Engineer: The target is an acyltransferase, or possibly one domain of it: MDHEAHGIKPDETRQLGEIGKAIIGKNAWVGNNVTILKNSEIGDNSIVATGSVVTGKFPANFIIGGIPANFIEEV

The starting nanobody, numbered sequentially along its chain: EVQLVESGGGLVQPGGSLRLSCAASGFTSGFNIRAWFRQAPGKEREFVAESFNSGNTFYGASVVGRFTMSRDDSKNTVYLQMNSLRAEDTAVYYCAAVDLGEVRPGYQYWGQGTLVTVSS

The two are predicted to dock like this:
């Protein structure tokens, strides 16, 4: 009884290119190699620094960045 | 049209330092994003550093702690101070920019590149 023959793997196939339901505001700039996770929101005119991983909802007119992305400064 | 010109590349020994410069012209807005990328032979282009008007700067994992990017907006110039250089830092270094007067994803403008060679 000590073998697990198969388990359902968590969402690996969804990680392989599924963008999901993310909202990117008007005139937002998204840098190179940014990952925007499901259910994230980036407000209008906001800027996402290169290499960031965005999880969560961010208002308009901010620069965000990092892994995970956080507030950096106002635009 | 935005133009970017890199300088400062050269040959340096491991453990040494080099400072790259990238002079820019032609921005149409007061807000622009500047960056450094590099490409070693046979490899994909790698993000090195990115700086916003405020001076806030983000670094690639392979260079954090060793490289420092700065900008002088009065001269429209950005710099990359590279310390503790390693053979793995050998690459053509490109500066890049976005002019936020007309925004598209990613970087729109690129310099010609400057070669940095780290070898004994």
């Amino acid at each position: 009884m000590d073998h697990e023959a198969h388990g359902i793997k968590p969402d690996e196939t969804r990680q392989l290119g599924e963008i999901g339901k993310a909202i990117i505001g008007k005139n937002a700039w998204v840098g190179n190699n940014v990952t925007i996770l499901k259910n994230s929101e980036i407000g209008d005119n906001s800027i996402v620094a290169t290499g960031s991983v965005v999880t969560g909802k961010f208002p308009a007119n901010f620069i965000i960045g990092g892994i995970p992305a956080n507030f950096i400064e106002e635009v | 049209e935005v133009q970017l010109v890199e300088s400062g590349g050269g040959l340096v020994q491991p453990g040494g330092s080099l400072r790259l410069s990238c002079a820019a012209s032609g921005f149409t807005s007061g807000f622009n994003i500047r960056a450094w990328f590099r490409q070693a032979p046979g490899k994909e282009r790698e993000f090195v550093a990115e700086s916003f008007n405020s001076g806030n700067t983000f670094y690639g994992a392979s260079v954090v702690g060793r490289f420092t990017m700065s900008r002088d907006d009065s001269k429209n110039t950005v710099y990359l101070q590279m310390n503790s250089l390693r053979a793995e830092d050998t690459a053509v270094y490109y500066c890049a920019a976005v002019d936020l007067g007309e925004v598209r994803p990613g970087y729109q403008y690129w310099g010609q590149g400057t070669l940095v060679t780290v070898s004994s």

Analyst: All structures and binding outcomes here are computed predictions, not laboratory measurements.

Engineer: Is the Glu50Arg variant in CDR2 worse at binding than the starting design?

Analyst: Yes, it is predicted to be worse. The binder's Glu50 packs against target Thr50 and hydrogen-bonds to its side chain and backbone. Arginine gives no reliable pose, perhaps because a longer, positive donor cannot replace a carboxylate acceptor.

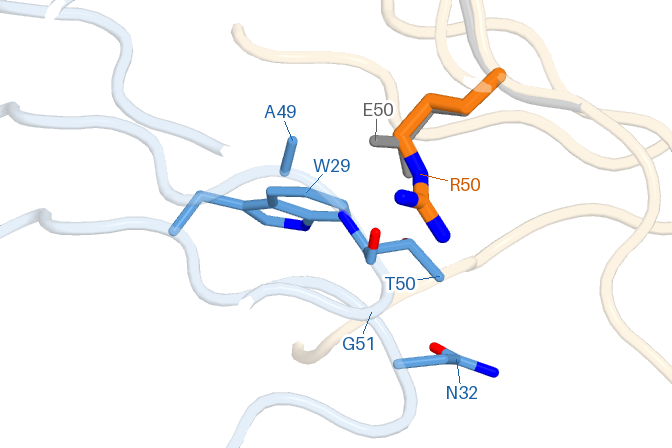
Glu50Arg laid onto the earlier pose near target Ala49 and Thr50, with the old side chain gray, the new one orange and target residues blue. Each close-up shows one of several predicted models, with close polar atoms joined by dashes; only those that persist from model to model count as bonds in the text.

Engineer: Does Phe31Tyr in CDR1 weaken or strengthen binding?

Analyst: Neither; predicted binding is steady. Phe31 rests on target Ile47, whereas tyrosine, in a shifted pose, meets Ile63 and hydrogen-bonds to Glu73. The binder's Ile33 picks up Ile47. It looks like an even trade, and the starting design remains the incumbent.

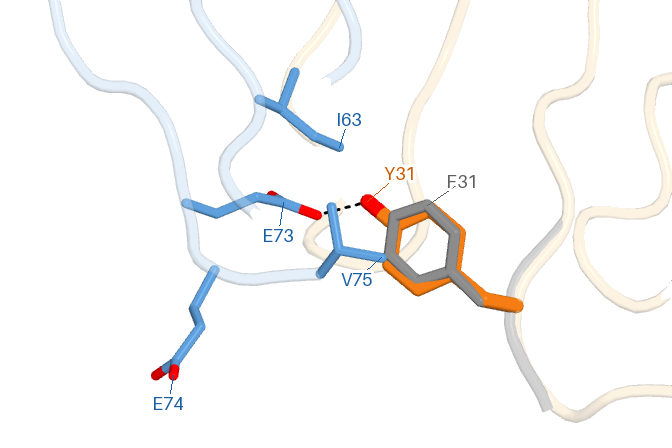
Phe31Tyr near target Ile63 and Glu73, with the old binder laid onto the new pose.

Engineer: Would Phe31Val+Glu50Leu+Asn56Leu be a step backward?

Analyst: Yes, predicted binding worsens, and the pose becomes uncertain. Valine shrinks the group that covers target Ile47. The CDR2 leucines cannot make Glu50's hydrogen bonds to target Thr50 or Asn56's to Glu73. No single change can be blamed.

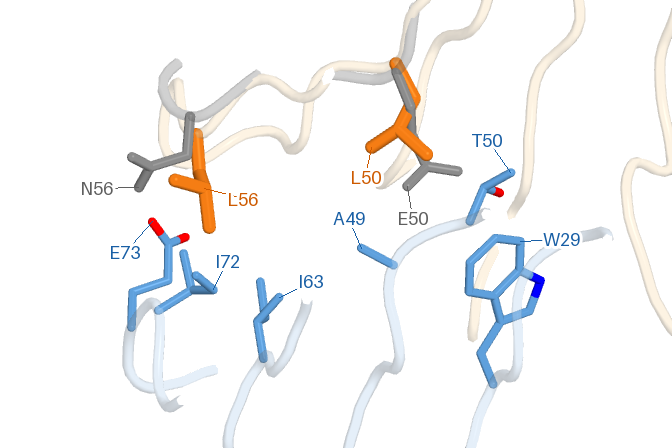
Glu50Leu and Asn56Leu laid onto the earlier pose near target Thr50, Ile72 and Glu73.

Engineer: Is Pro105Ser in CDR3 worse than the incumbent?

Analyst: No, it is predicted to be better, and becomes the incumbent. Proline has no consistent target contact. With serine the pose shifts, Ser105 packs against target Val30, and the binder's Arg104 forms a backbone-to-backbone hydrogen bond with Val30. Removing proline's ring plausibly frees the loop to settle there.

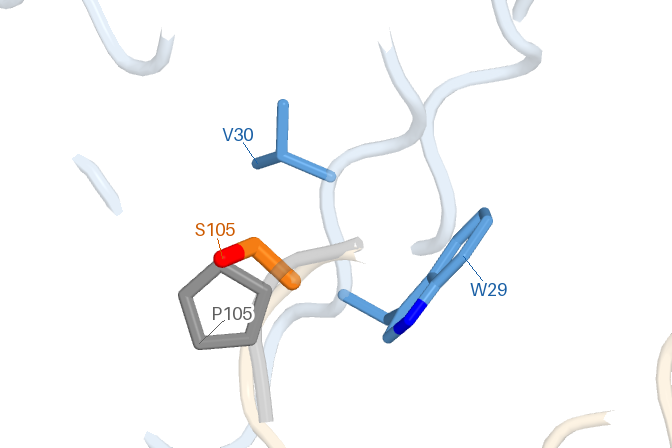
Pro105Ser beside target Trp29 and Val30.

Engineer: Does Ile33Trp+Arg104Leu+Gly106Val weaken or strengthen binding?

Analyst: It weakens predicted binding sharply, leaving no dependable pose. In the incumbent, Ile33 packs on target Trp29, Arg104 and Gly106 pair their backbones with Val30, and Gly106 also hydrogen-bonds to Trp29. Added bulk may disrupt this arrangement, though the three effects cannot be separated.

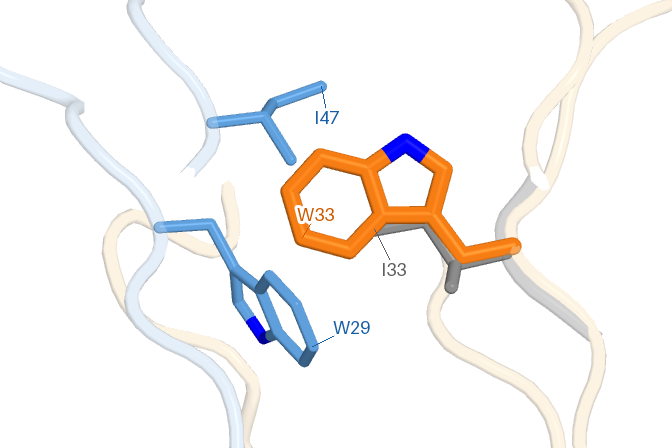
Ile33Trp laid onto the earlier pose near target Trp29 and Ile47.

Engineer: Would Glu50Asp be a step backward?

Analyst: Yes, a large one in the prediction. Glu50 touches target Trp29 and holds Thr50 through its hydrogen bonds. Aspartate keeps the charge but is one carbon shorter, and no convincing pose emerges. Together with the arginine result, this suggests that both reach and chemistry matter.

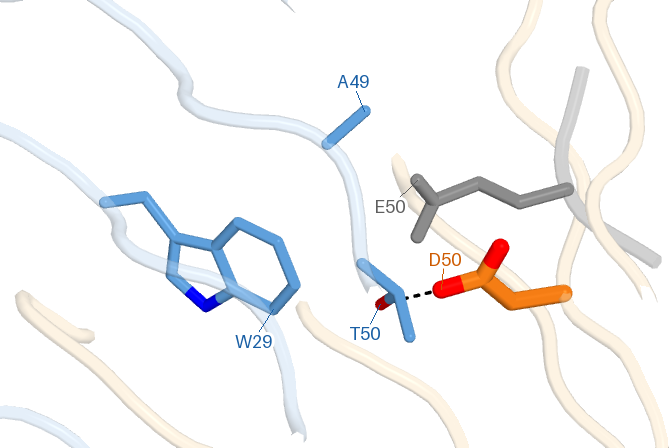
Glu50Asp beside target Trp29, Ala49 and Thr50.

Engineer: Is Ile33Trp alone worse than the incumbent?

Analyst: Yes, it is predicted to be worse, with an unresolved pose. Isoleucine fits against target Trp29, where a second indole may be too large. The drop is smaller than in the triple variant, suggesting that one or both CDR3 changes add harm there.

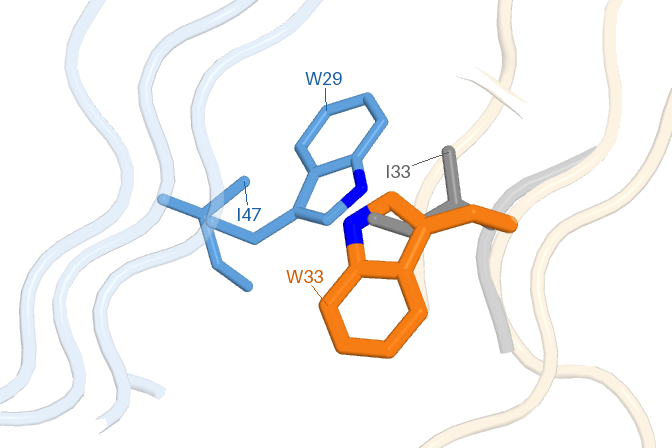
Ile33Trp beside target Trp29 and Ile47.

Engineer: Does Gly106Ser weaken or strengthen binding?

Analyst: It weakens predicted binding. Glycine's backbone bonds to target Trp29 and Val30, but serine only grazes Lys9 and Trp29 in a shifted pose. The binder's Ser105 gains a backbone hydrogen bond to Trp29, yet both it and Arg104 lose their Val30 contacts. Even a small side chain seems to disturb this loop.

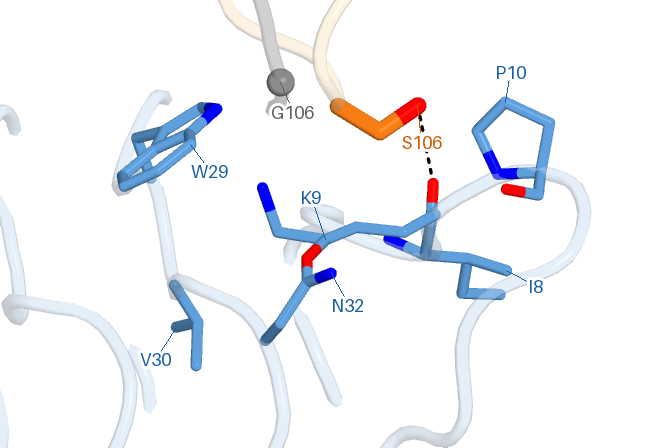
Gly106Ser near target Lys9, Trp29 and Val30.

Engineer: Would Val98Leu in CDR3 be a step backward?

Analyst: Yes, modelled binding worsens. Val98 packs against target Trp29, and with leucine the binder cannot be placed reliably. Both are hydrophobic, so the extra length or different branching is the likely problem.

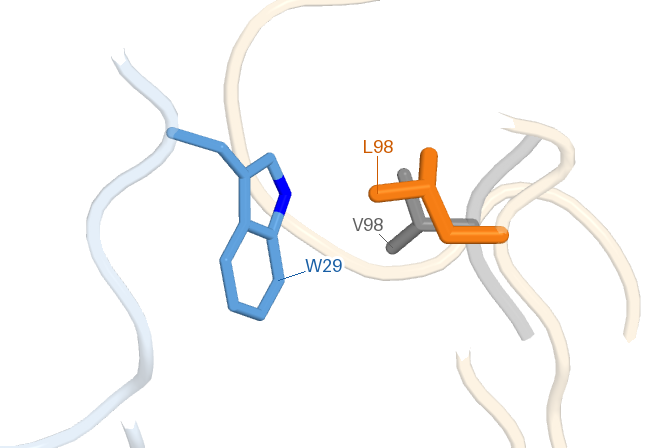
Val98Leu beside target Trp29.

Engineer: Is Val98Tyr worse than the incumbent?

Analyst: Yes, it is predicted to be worse. Tyrosine still meets target Trp29, but the binder's Leu100 loses Trp29 and Ile47, and Arg104 loses its backbone bond to Val30. Both replacements suggest that compact valine leaves room for its neighbors.

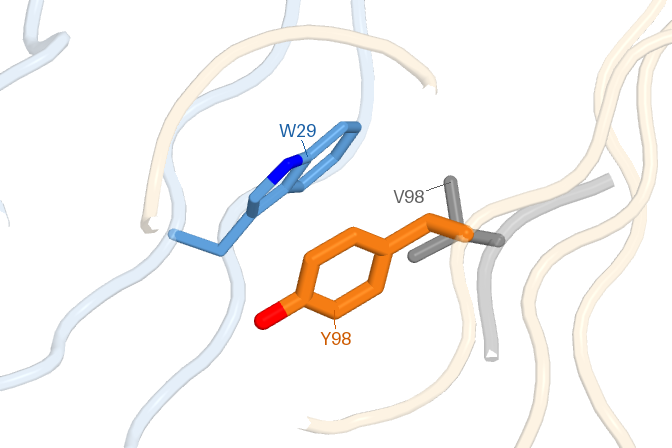
Val98Tyr beside target Trp29.

Engineer: Does Ser54Asp+Asn56Leu+Ser105Gly weaken or strengthen binding?

Analyst: It weakens predicted binding, and no clear pose forms. Ser54 and Asn56 in CDR2 both hydrogen-bond to target Glu73; aspartate could repel that carboxylate, and leucine's side chain cannot bond to it. Glycine removes the side chain from a residue that packs on target Val30. Any of these could contribute.

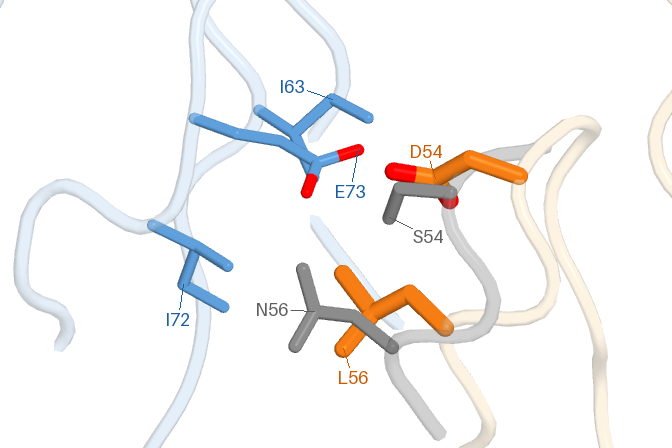
Asn56Leu and Ser54Asp near target Ile63, Ile72 and Glu73.

Engineer: Would Phe58Arg in CDR2 be a step backward?

Analyst: No, it is a large predicted step forward, and the new incumbent. Arginine keeps phenylalanine's packing on target Gly65 and Ile72 but gives up Ala49. Elsewhere, Ser105 reaches target Ile8, Tyr107's backbone bonds to target Asn32, Asn56 trades packing on target Ile72 for Glu73, and Leu100 leaves target Ile47. Positive charge may suit this acidic target, but the contacts do not clearly explain so large a gain.

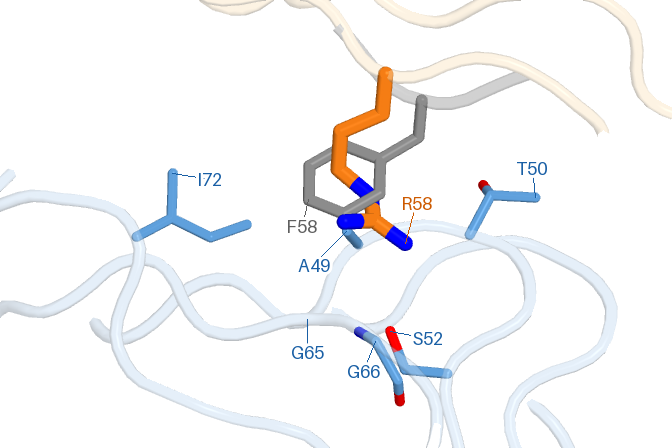
Phe58Arg near target Ala49, Gly65 and Ile72.

Engineer: Is Leu100Trp in CDR3 worse than the incumbent?

Analyst: Yes, it is predicted to be far worse. Tryptophan keeps leucine's contact with target Trp29 and adds Asn45 and Ile47, while the binder's Ser105 loses target Ile8. The contacts hardly account for the drop, though the larger ring might strain the loop.

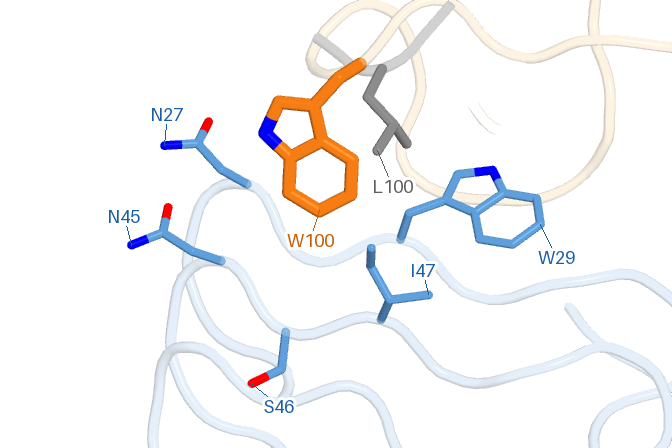
Leu100Trp near target Trp29, Asn45 and Ile47.

Engineer: Does Tyr107Asp in CDR3 weaken or strengthen binding?

Analyst: It greatly weakens predicted binding. Tyr107 packs on target Trp29 and bonds through its backbone to Asn32, while aspartate yields no trustworthy pose. A short, charged group is probably a poor substitute for an aromatic ring against that indole.

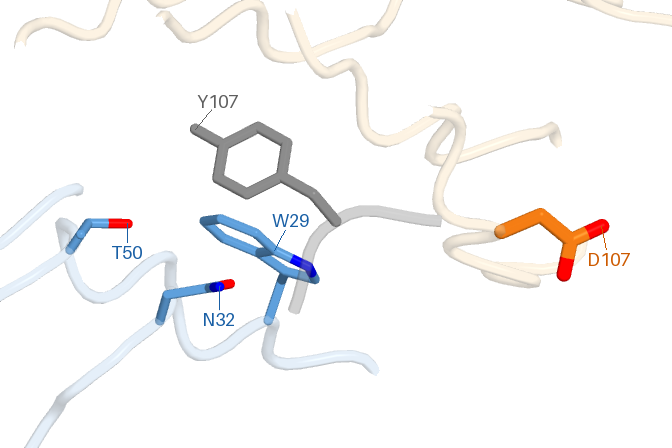
Tyr107Asp laid onto the earlier pose near target Trp29 and Asn32.

Engineer: Would Asn53Pro+Ser54Lys+Arg58Asn, all in CDR2, be a step backward?

Analyst: No, it is a predicted step forward and becomes the incumbent. Pro53 brushes target Ile47, where asparagine has no lasting contact. Lys54 bonds to the backbone of target Glu74, replacing serine's bond to Glu73. Asn58 exchanges target Gly65 and Ile72 for packing on Ala49 and a hydrogen bond to Thr50's backbone. The Ser105 contact with target Ile8 and the Tyr107 bond to target Asn32 disappear. The new backbone bonds may compensate, but the credit belongs to the set.

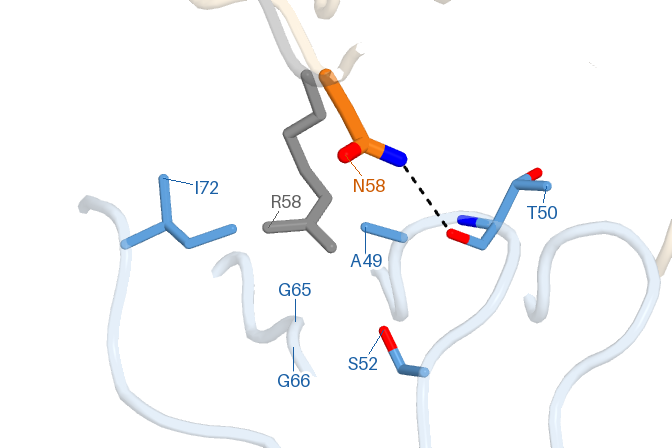
Arg58Asn near target Ala49, Thr50, Gly65 and Ile72.

Engineer: Is Gly106Tyr worse than the incumbent?

Analyst: Yes, it is predicted to be far worse. Tyrosine packs on target Val30 but forfeits glycine's backbone bonds to Trp29 and Val30. The binder's Ser105 swaps Val30 packing for a backbone bond to Trp29, and Arg104 loses its bonds to target Gly25 and Val30. As with serine, a side chain here appears to displace the loop.

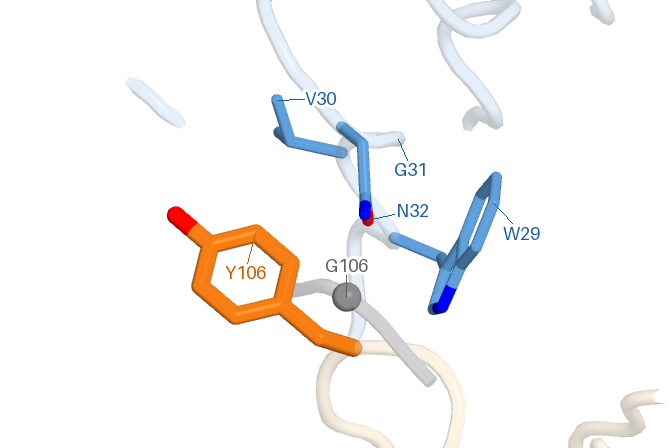
Gly106Tyr beside target Trp29 and Val30.

Engineer: Which design comes out best?

Analyst: The one carrying Asn53Pro+Ser54Lys+Phe58Asn+Pro105Ser relative to the start. It has a confidently modelled interface and is predicted to bind far better than the starting nanobody: EVQLVESGGGLVQPGGSLRLSCAASGFTSGFNIRAWFRQAPGKEREFVAESFPKGNTNYGASVVGRFTMSRDDSKNTVYLQMNSLRAEDTAVYYCAAVDLGEVRSGYQYWGQGTLVTVSS

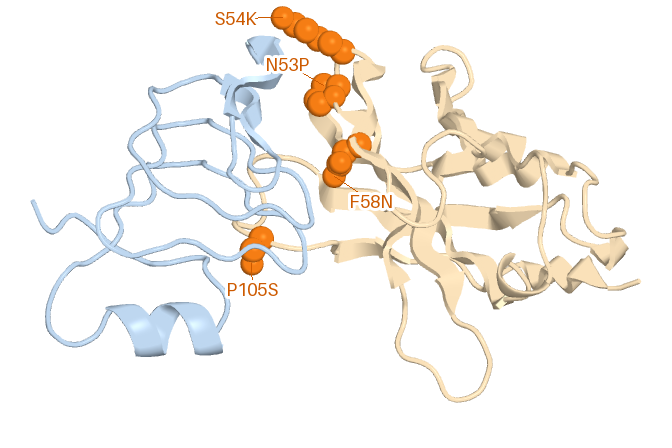
The whole final complex, with the target pale blue, the binder pale orange and side chains that differ from the start as orange spheres.

Engineer: What does this target want from a binder?

Analyst: The predictions favor surrounding target Trp29 with the binder's Ile33, Val98, Leu100 and Tyr107: three modest aliphatic side chains and one aromatic. Beside them, they favor serine over proline at 105 and glycine at 106, with the backbones of Arg104 and Gly106 pairing with target Val30.

They also favor Glu50 for hydrogen bonding to target Thr50. The binder's Phe47 packs on that threonine and Phe52 covers target Ile47, Ala49 and Ile63, though neither is varied here. Position 58 does well with arginine, or with asparagine alongside Pro53 and Lys54. Polar residues at 54 and 56 face target Glu73 and Glu74, although their individual contributions remain uncertain. Position 31 accepts phenylalanine or tyrosine.

The predictions disfavor enlarging 33, 98 or 100, adding a side chain at 106, putting aspartate at 107, and shortening Glu50 or reversing its charge. Preserving the close fit around target Trp29 and Val30 appears to matter more than adding contacts through bulk.